# Reshaping a minibinder against a bacterial cyclase

An isoleucine on a strand of the target, a bacterial cyclase, is the landmark of this site, with side chains from the 77-residue minibinder's sheet gathered around it. All structures and binding changes described here are computational predictions, not observations.

Target sequence: MPTFDFEFIVNAPLCVVQDFHRDTRALKLLTPPPTVVQLHKIEPLAEGSVSEFTLWVGPLPLKWRAVHHNVGPAGFTDVQESGPAKKWEHTHTFEIVNPESTRILEHIEFEHRRDFWGIVTRILFARPNLFAMFTYRKLVTRLRCTRKTISIHSQQR

Starting binder: MKIINVKDLEKLNMSYDEQYELYKNGEVLSVEKVKDEKGKEVNALVIKYKGKYYLYGESFKSKKRPEFGVYEIPEDL

A model of the two together, with the target as the first chain:
């Protein structure tokens, strides 16, 4: 069973990390170019909330419906209800490092379809491509959360 | 050196929004190592909020079920 794991530390308090992830529109920020994200239905993060979107890999549309489970202060799981994979379950976990630093853990369990889409996902979700995608996500998350933390501290003088 | 086991504390039944309110509006005093509900050492926040003291942090973790919990710290601890 294919899995992928990725983790990093953000120099931001837990609440800043939680706030960044509560806005599921962050998907656009977290998806590296040249992939284009087209949002169709984006509900605020909650148990059972839905995100519907299309990922454009050049002319190829990957339509995706995700449902969120186990939503709480420590993370959530993003489950593909319909889309290009046979199975896609992406769990986000937040761990406290200290008052100003949070560890983010990403865990994906996935399976490829046996049709054309399975060829697509075997290429797109190959480990080097997943690593590149999550490295990009790390940089964006660190930038946004660190910038927010600096802004909060300057307002607290 | 004695590490607090959260099983020895009263776990509060707080919603996500209540936990967020506690963390956002409380005073974070420190980070302490504690044992979670499975006996694993984890970091937890000590928060002062409305005259009471709380531990806030991981209570149970799996790859599919991350959870935080809030525990009231008794005045005599």
């Amino acid at each position: 069973m294919p899995t992928f794991d990725f983790e990093f530390i953000v120099n931001a308090p837990l609440c800043v990390v939680q706030d960044f992830h509560r806005d599921t529109r962050a998907l656009k920020l977290l998806t590296p170019p040249p992939t284009v994200v087209q949002l169709h239905k984006i509900e605020p993060l909650a148990e059972g909330s839905v995100s519907e979107f299309t990922l454009w890999v050049g002319p190829l549309p990957l339509k995706w419906r995700a449902v969120h489970h186990n939503v709480g202060p420590a993370g959530f799981t993003d489950v593909q209800e319909s889309g290009p994979a046979k199975k896609w379950e992406h769990t986000h976990t937040f761990e406290i490092v200290n008052p100003e630093s949070t560890r983010i853990l990403e865990h994906i369990e996935f399976e490829h379809r046996r049709d054309f889409w399975g060829i697509v996902t075997r290429i797109l979700f190959a480990r080097p491509n997943l690593f590149a995608m999550f490295t990009y996500r790390k940089l964006v998350t660190r930038l946004r959360c660190t910038r927010k933390t600096i802004s909060i501290h300057s307002q607290q003088r | 050196m004695k590490i607090i086991n959260v099983k020895d504390l009263e776990k509060l039944n707080m919603s996500y929004d209540e936990q967020y309110e506690l963390y956002k509006n409380g005073e974070v005093l420190s980070v302490e190592k504690v044992k979670d509900e499975k006996g694993k050492e984890v970091n937890a926040l000590v928060i002062k909020y409305k005259g009471k003291y709380y531990l806030y942090g991981e209570s149970f973790k799996s790859k599919k079920r991350p959870e935080f919990g809030v525990y009231e710290i008794p005045e005599d601890l």

Besides that isoleucine, I96, the target offers a loop from N70 to A74 and a helix bearing L14, C15, Q18, D19 and R22. Substituted residues always belong to the binder, and their contact partners to the target. Each variant is built on and compared with the current lead, initially the starting binder.

## Variant 1

Q: Binder F68, on the fourth strand, rests against target L14, P73, A74 and I96. What does F68->W do?

A: The variant is predicted to bind more weakly and cannot be placed reliably. The larger indole probably fits this space poorly.

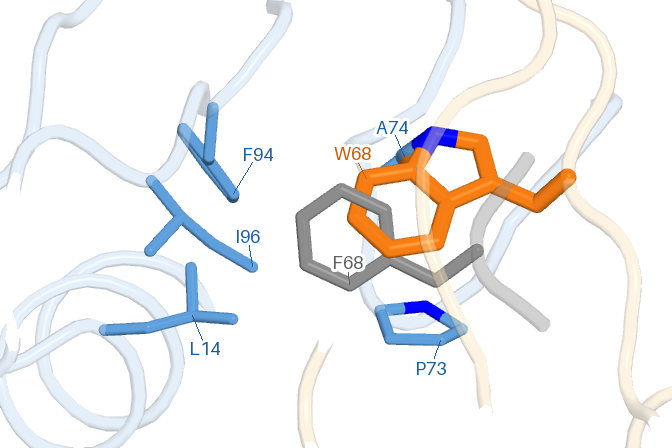
F68->W, with the old side chain gray, the new one orange, and target L14, P73, A74 and I96 blue. Here and below, any dashes link polar atoms that lie close in one sampled model; only those that persist from model to model count as bonds in the text.

## Variant 2

Q: Binder Q19 touches target P73, A44 grazes I96, K61 pairs with E95, and P66 contacts A74, G75 and T93. What follows from Q19->M, A44->L, K61->Y and P66->Q?

A: The predicted effect is strongly negative, with no dependable binding mode. Losing a salt bridge and proline's rigidity may both contribute.

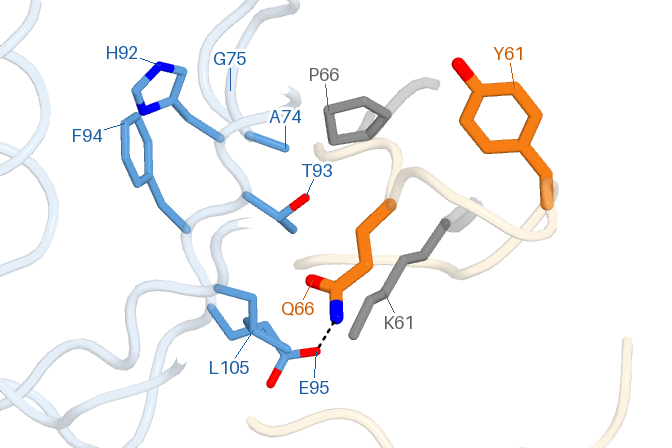
P66->Q and K61->Y near target A74, G75, T93 and E95.

## Variant 3

Q: Binder R65, on the fourth strand, only brushes target N70. How does R65->K fare?

A: It is predicted to be tolerated, without advantage, so the lead stands. Lysine keeps the charge and the marginal contact, while binder K64 gains packing against target E109.

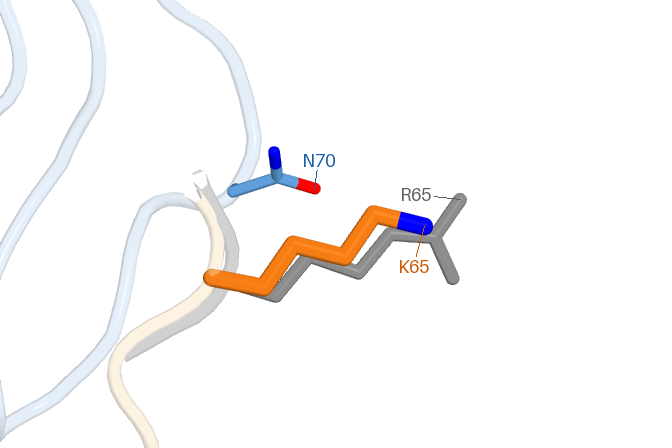
R65->K beside target N70.

## Variant 4

Q: What about R65->T, which puts a short, neutral residue by target N70?

A: Predicted binding is essentially unchanged, and the lead stands. Threonine also just skims N70, suggesting that arginine's charge contributes little here.

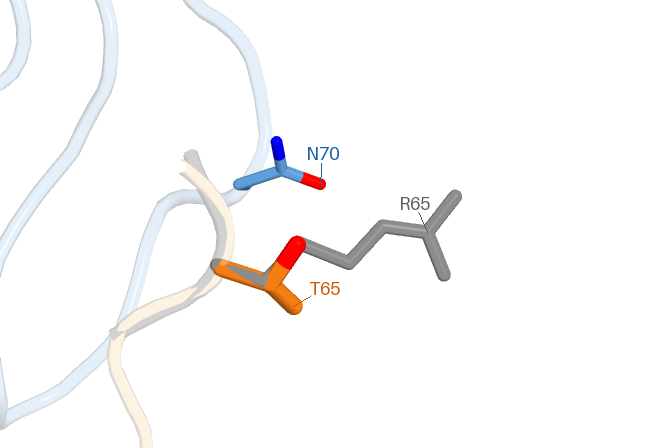
R65->T beside target N70.

## Variant 5

Q: Binder D17 pairs with target R22, K63 touches H107, and E67 grazes A74. Loop residue K64, near target K87, forms salt bridges with E89 and E109, and its backbone hydrogen-bonds to N70. What do D17->Y, K63->L, K64->W and E67->L do?

A: The variant greatly underperforms in silico, yielding no convincing complex. Uncharged replacements cannot keep the salt bridges, a plausible cause.

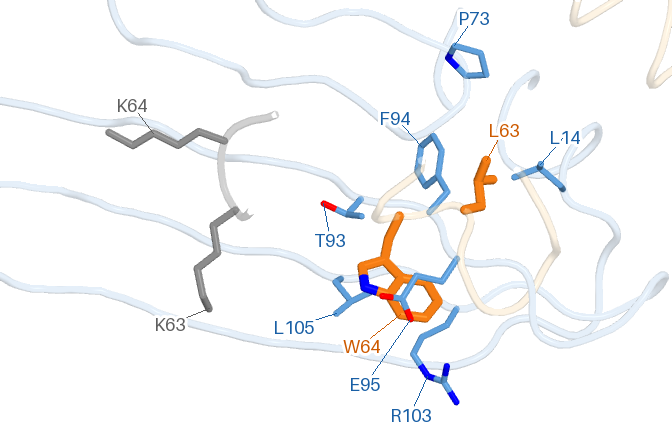
K64->W and K63->L, overlaid on the earlier pose, with target T93, E95, R103 and L105.

## Variant 6

Q: On the binder's helix, Y16 lies against target V71, G72 and P73, Y20 hydrogen-bonds to D19, and Y23 to L14's backbone. Strand residue N43 bonds to I96's backbone. How do Y16->R, Y20->N, Y23->R and N43->L fare?

A: The set is predicted to be severely damaging, leaving the binder's placement uncertain. It likely strips away too much aromatic surface and hydrogen bonding.

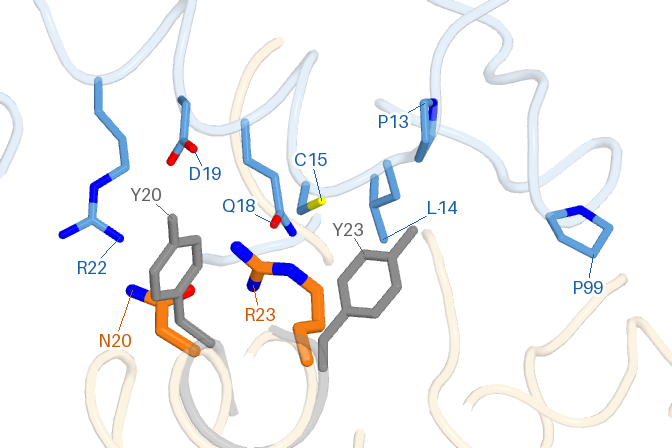
Y23->R and Y20->N, overlaid on the earlier pose, near target L14, C15 and D19.

## Variant 7

Q: Binder P66 sits against target A74, G75 and T93. What does P66->F do?

A: The variant is predicted to bind more weakly, with no reliable pose. Compact proline probably suits this close approach better than a bulky side chain.

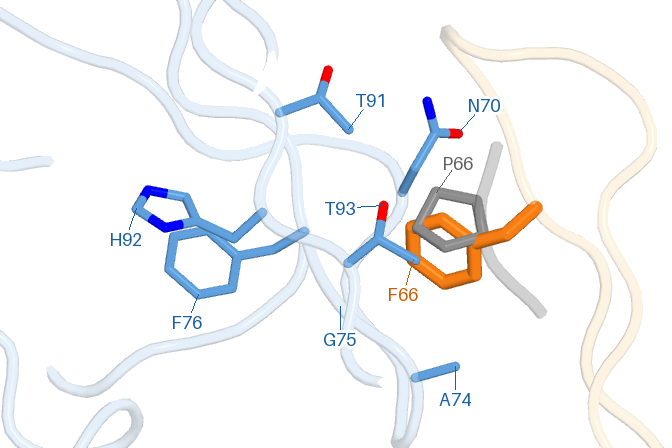
P66->F near target A74, G75 and T93.

## Variant 8

Q: Binder F68 contacts target L14, P73, A74 and I96. What does F68->Y do?

A: The variant is predicted to bind much more tightly and becomes the current lead. Y68 keeps that packing and adds hydrogen bonds to the backbone of target F94 and I96. The only addition is a hydroxyl, which apparently reaches polar backbone groups while the ring stays among its nonpolar neighbours.

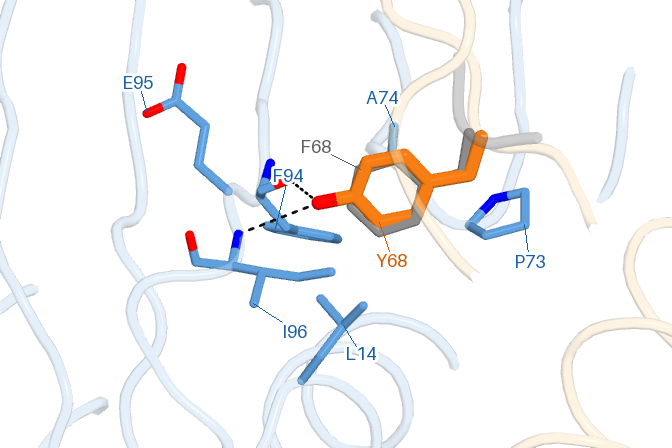
F68->Y among target L14, P73, F94 and I96.

## Variant 9

Q: In the current lead, Y56 touches target L14 and hydrogen-bonds to Q18, K64 pairs with E89 and E109, R65 bonds to N70, and E67 grazes A74. What follows from Y56->F, K64->D, R65->K and E67->K?

A: The predicted effect is strongly negative, and no clear binding mode emerges. Aspartate may repel the target glutamates, while phenylalanine lacks the hydroxyl for Q18.

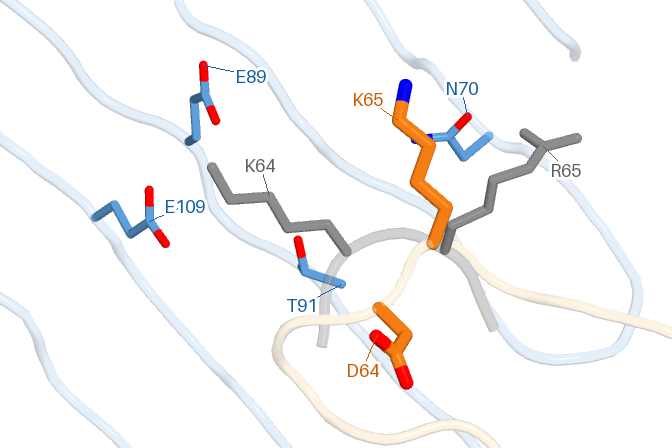
K64->D and R65->K, overlaid on the earlier pose, near target N70, E89 and E109.

## Variant 10

Q: Binder Q19 touches target P73, K24 brushes D19, L45 leans on I96, and K64 pairs with E89 and E109. How do Q19->E, K24->G, L45->G and K64->I fare?

A: The variant underperforms badly in silico, without a trustworthy pose. The glycines may loosen the fold, compounding the loss of packing and salt bridges.

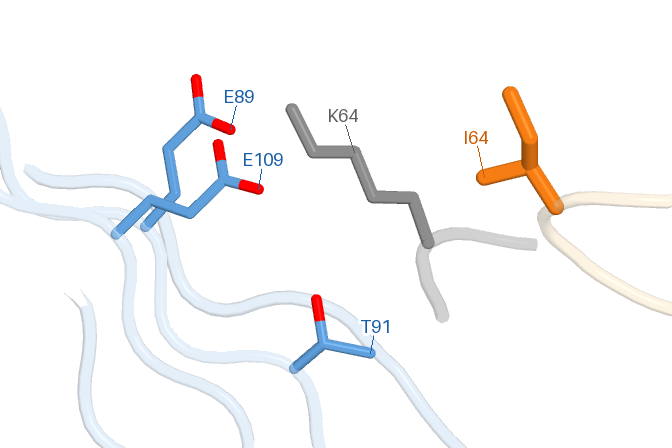
K64->I, overlaid on the earlier pose, near target E89, T91 and E109.

## Variant 11

Q: Binder Y16 and D17 engage target R22, N43 bonds to I96's backbone, and Y68 to that of F94 and I96. What do Y16->W, D17->E, N43->M and Y68->M do?

A: Much weaker binding is predicted, and the complex is unresolved. One likely cause is that methionines cannot reproduce those hydrogen bonds.

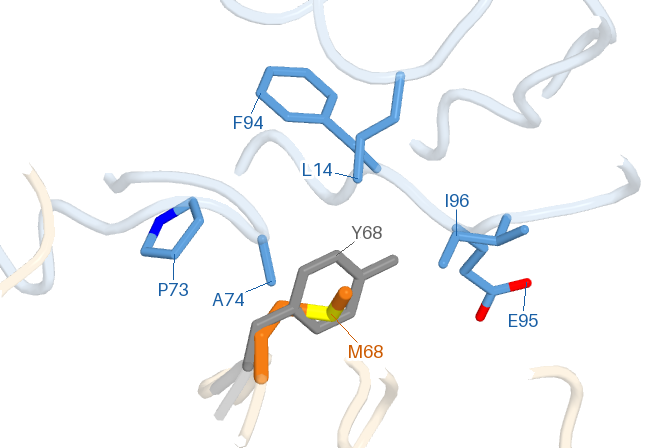
Y68->M among target L14, P73, F94 and I96.

## Variant 12

Q: Binder Y20 hydrogen-bonds to target D19, Y23 to the backbone of L14 and C15, and R65 to N70, while K38 has no steady partner. What follows from Y20->I, Y23->H, K38->N and R65->F?

A: The variant outperforms the current lead in silico and replaces it. I20 meets target Q18 and R22, while H23 contacts P13, L14 and C15, bonding to C15's backbone. F65 spreads over N70, A74, G75, F76 and T91, and N38 stays unengaged. Broader packing may outweigh lost polar contacts, including binder K61's salt bridge to E95, but no single substitution can be credited.

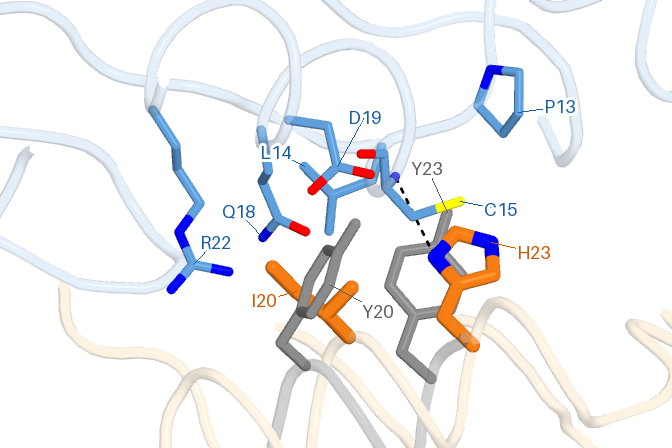
Y23->H and Y20->I near target P13, L14, C15, Q18 and R22.

## Variant 13

Q: Binder H23 bonds to target C15, L45 touches I96, Y56 bonds to Q18, and F65 covers the patch around G75. How do H23->Y, L45->A, Y56->F and F65->Y fare?

A: They are predicted to be severely damaging. Both hydrogen bonds disappear, A45 hardly reaches I96, and Y65 touches only N70. This thinner interface probably explains the decline.

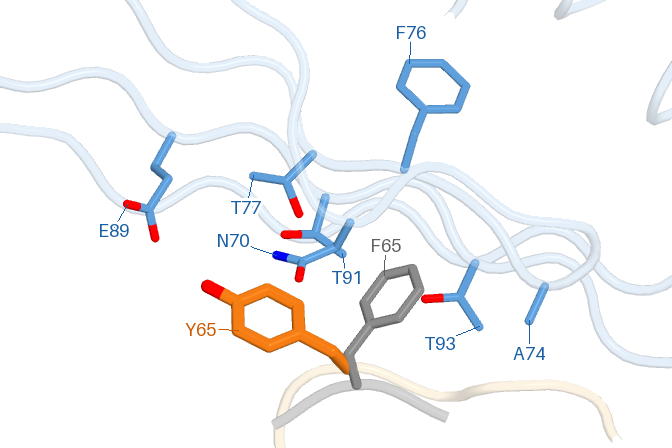
F65->Y near target N70, A74, F76 and T91.

## Variant 14

Q: Binder L45 contacts target I96, Y56 meets L14 and Q18, F65 covers the G75 patch, and D76 has no steady partner. What do L45->E, Y56->M, F65->R and D76->K do?

A: The variant is predicted to bind far more weakly. E45 lies against nonpolar L14 and I96, and M56 merely grazes I96. R65 bonds to N70's backbone but misses A74, F76 and T91, and K76 remains free. Burying a charge and shedding aromatic packing are plausible costs.

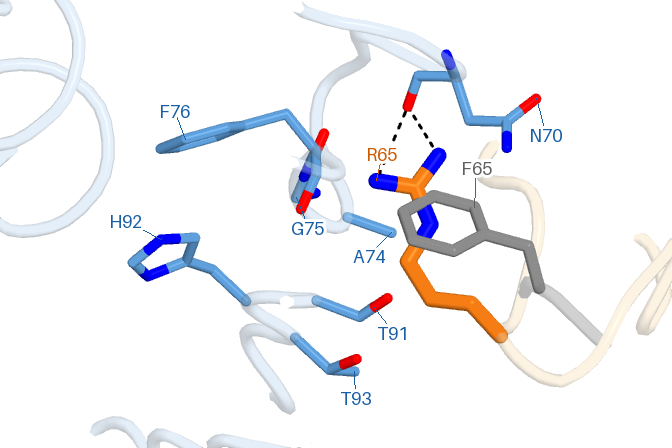
F65->R near target N70, G75 and T93.

## Variant 15

Q: Binder H23 bonds to target C15, L45 touches I96, F65 covers the G75 patch, and P66 meets A74 and T93. What follows from H23->Y, L45->E, F65->Q and P66->K?

A: The predicted effect is strongly negative, with no credible placement. Polar replacements likely suit these packing positions poorly.

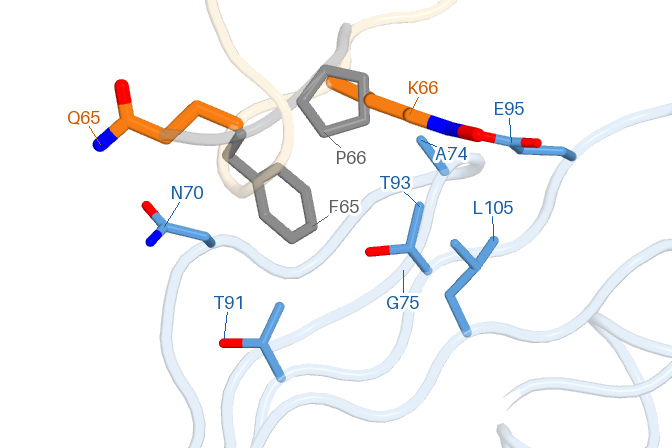
F65->Q and P66->K near target N70, A74, G75 and T93.

## Variant 16

Q: Binder Q19 grazes target P73, K24 touches C15 and pairs with D19, V28 meets P99, and F65 covers the G75 patch. How do Q19->M, K24->F, V28->I and F65->I fare?

A: The variant greatly underperforms in silico. Without a reliable pose, contacts cannot settle why, though losing the salt bridge and F65's flat ring may matter.

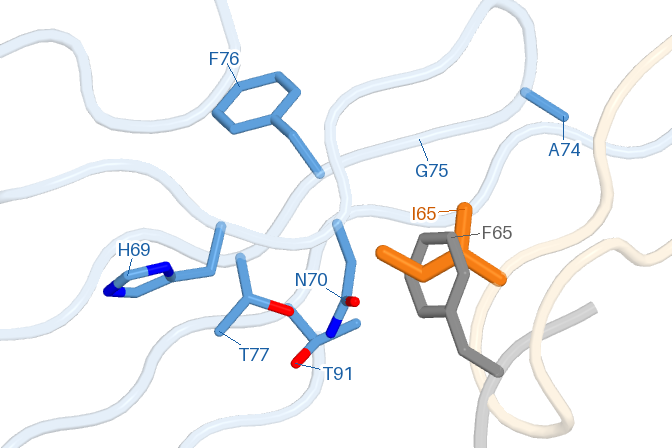
F65->I near target N70, G75, F76 and T91.

## What this target wants

Variant 12 is the best design overall and is predicted to bind much more tightly than the start. It carries F68->Y, Y20->I, Y23->H, K38->N and R65->F.

Final binder: MKIINVKDLEKLNMSYDEQIELHKNGEVLSVEKVKDENGKEVNALVIKYKGKYYLYGESFKSKKFPEYGVYEIPEDL

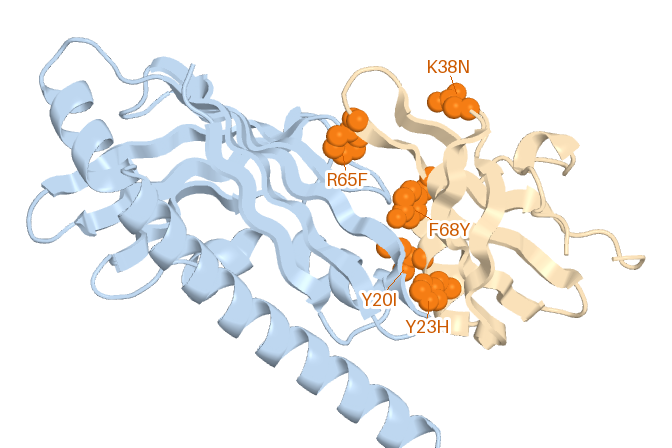
The final complex, with the target pale blue, the binder pale orange, and side chains that differ from the start as orange spheres.

The predictions most clearly favor tyrosine at binder position 68, combining nonpolar packing with a hydrogen bond to target F94's backbone, and compact proline at 66. Tryptophan at 68 and phenylalanine at 66 are each disfavored on their own.

The remaining preferences rest on contacts and grouped substitutions, so they are less certain. Around target I96, the predictions favor nonpolar V31 and L45 plus hydrogen-bonding N43, with F65 covering the patch around target G75. Facing the target helix, they favor Y16 and I20 for packing, H23 and Y56 for hydrogen bonds, and D17 and K24 for salt bridges to R22 and D19. They argue against shrinking or charging L45, removing K64's positive charge, and giving up several polar contacts at once.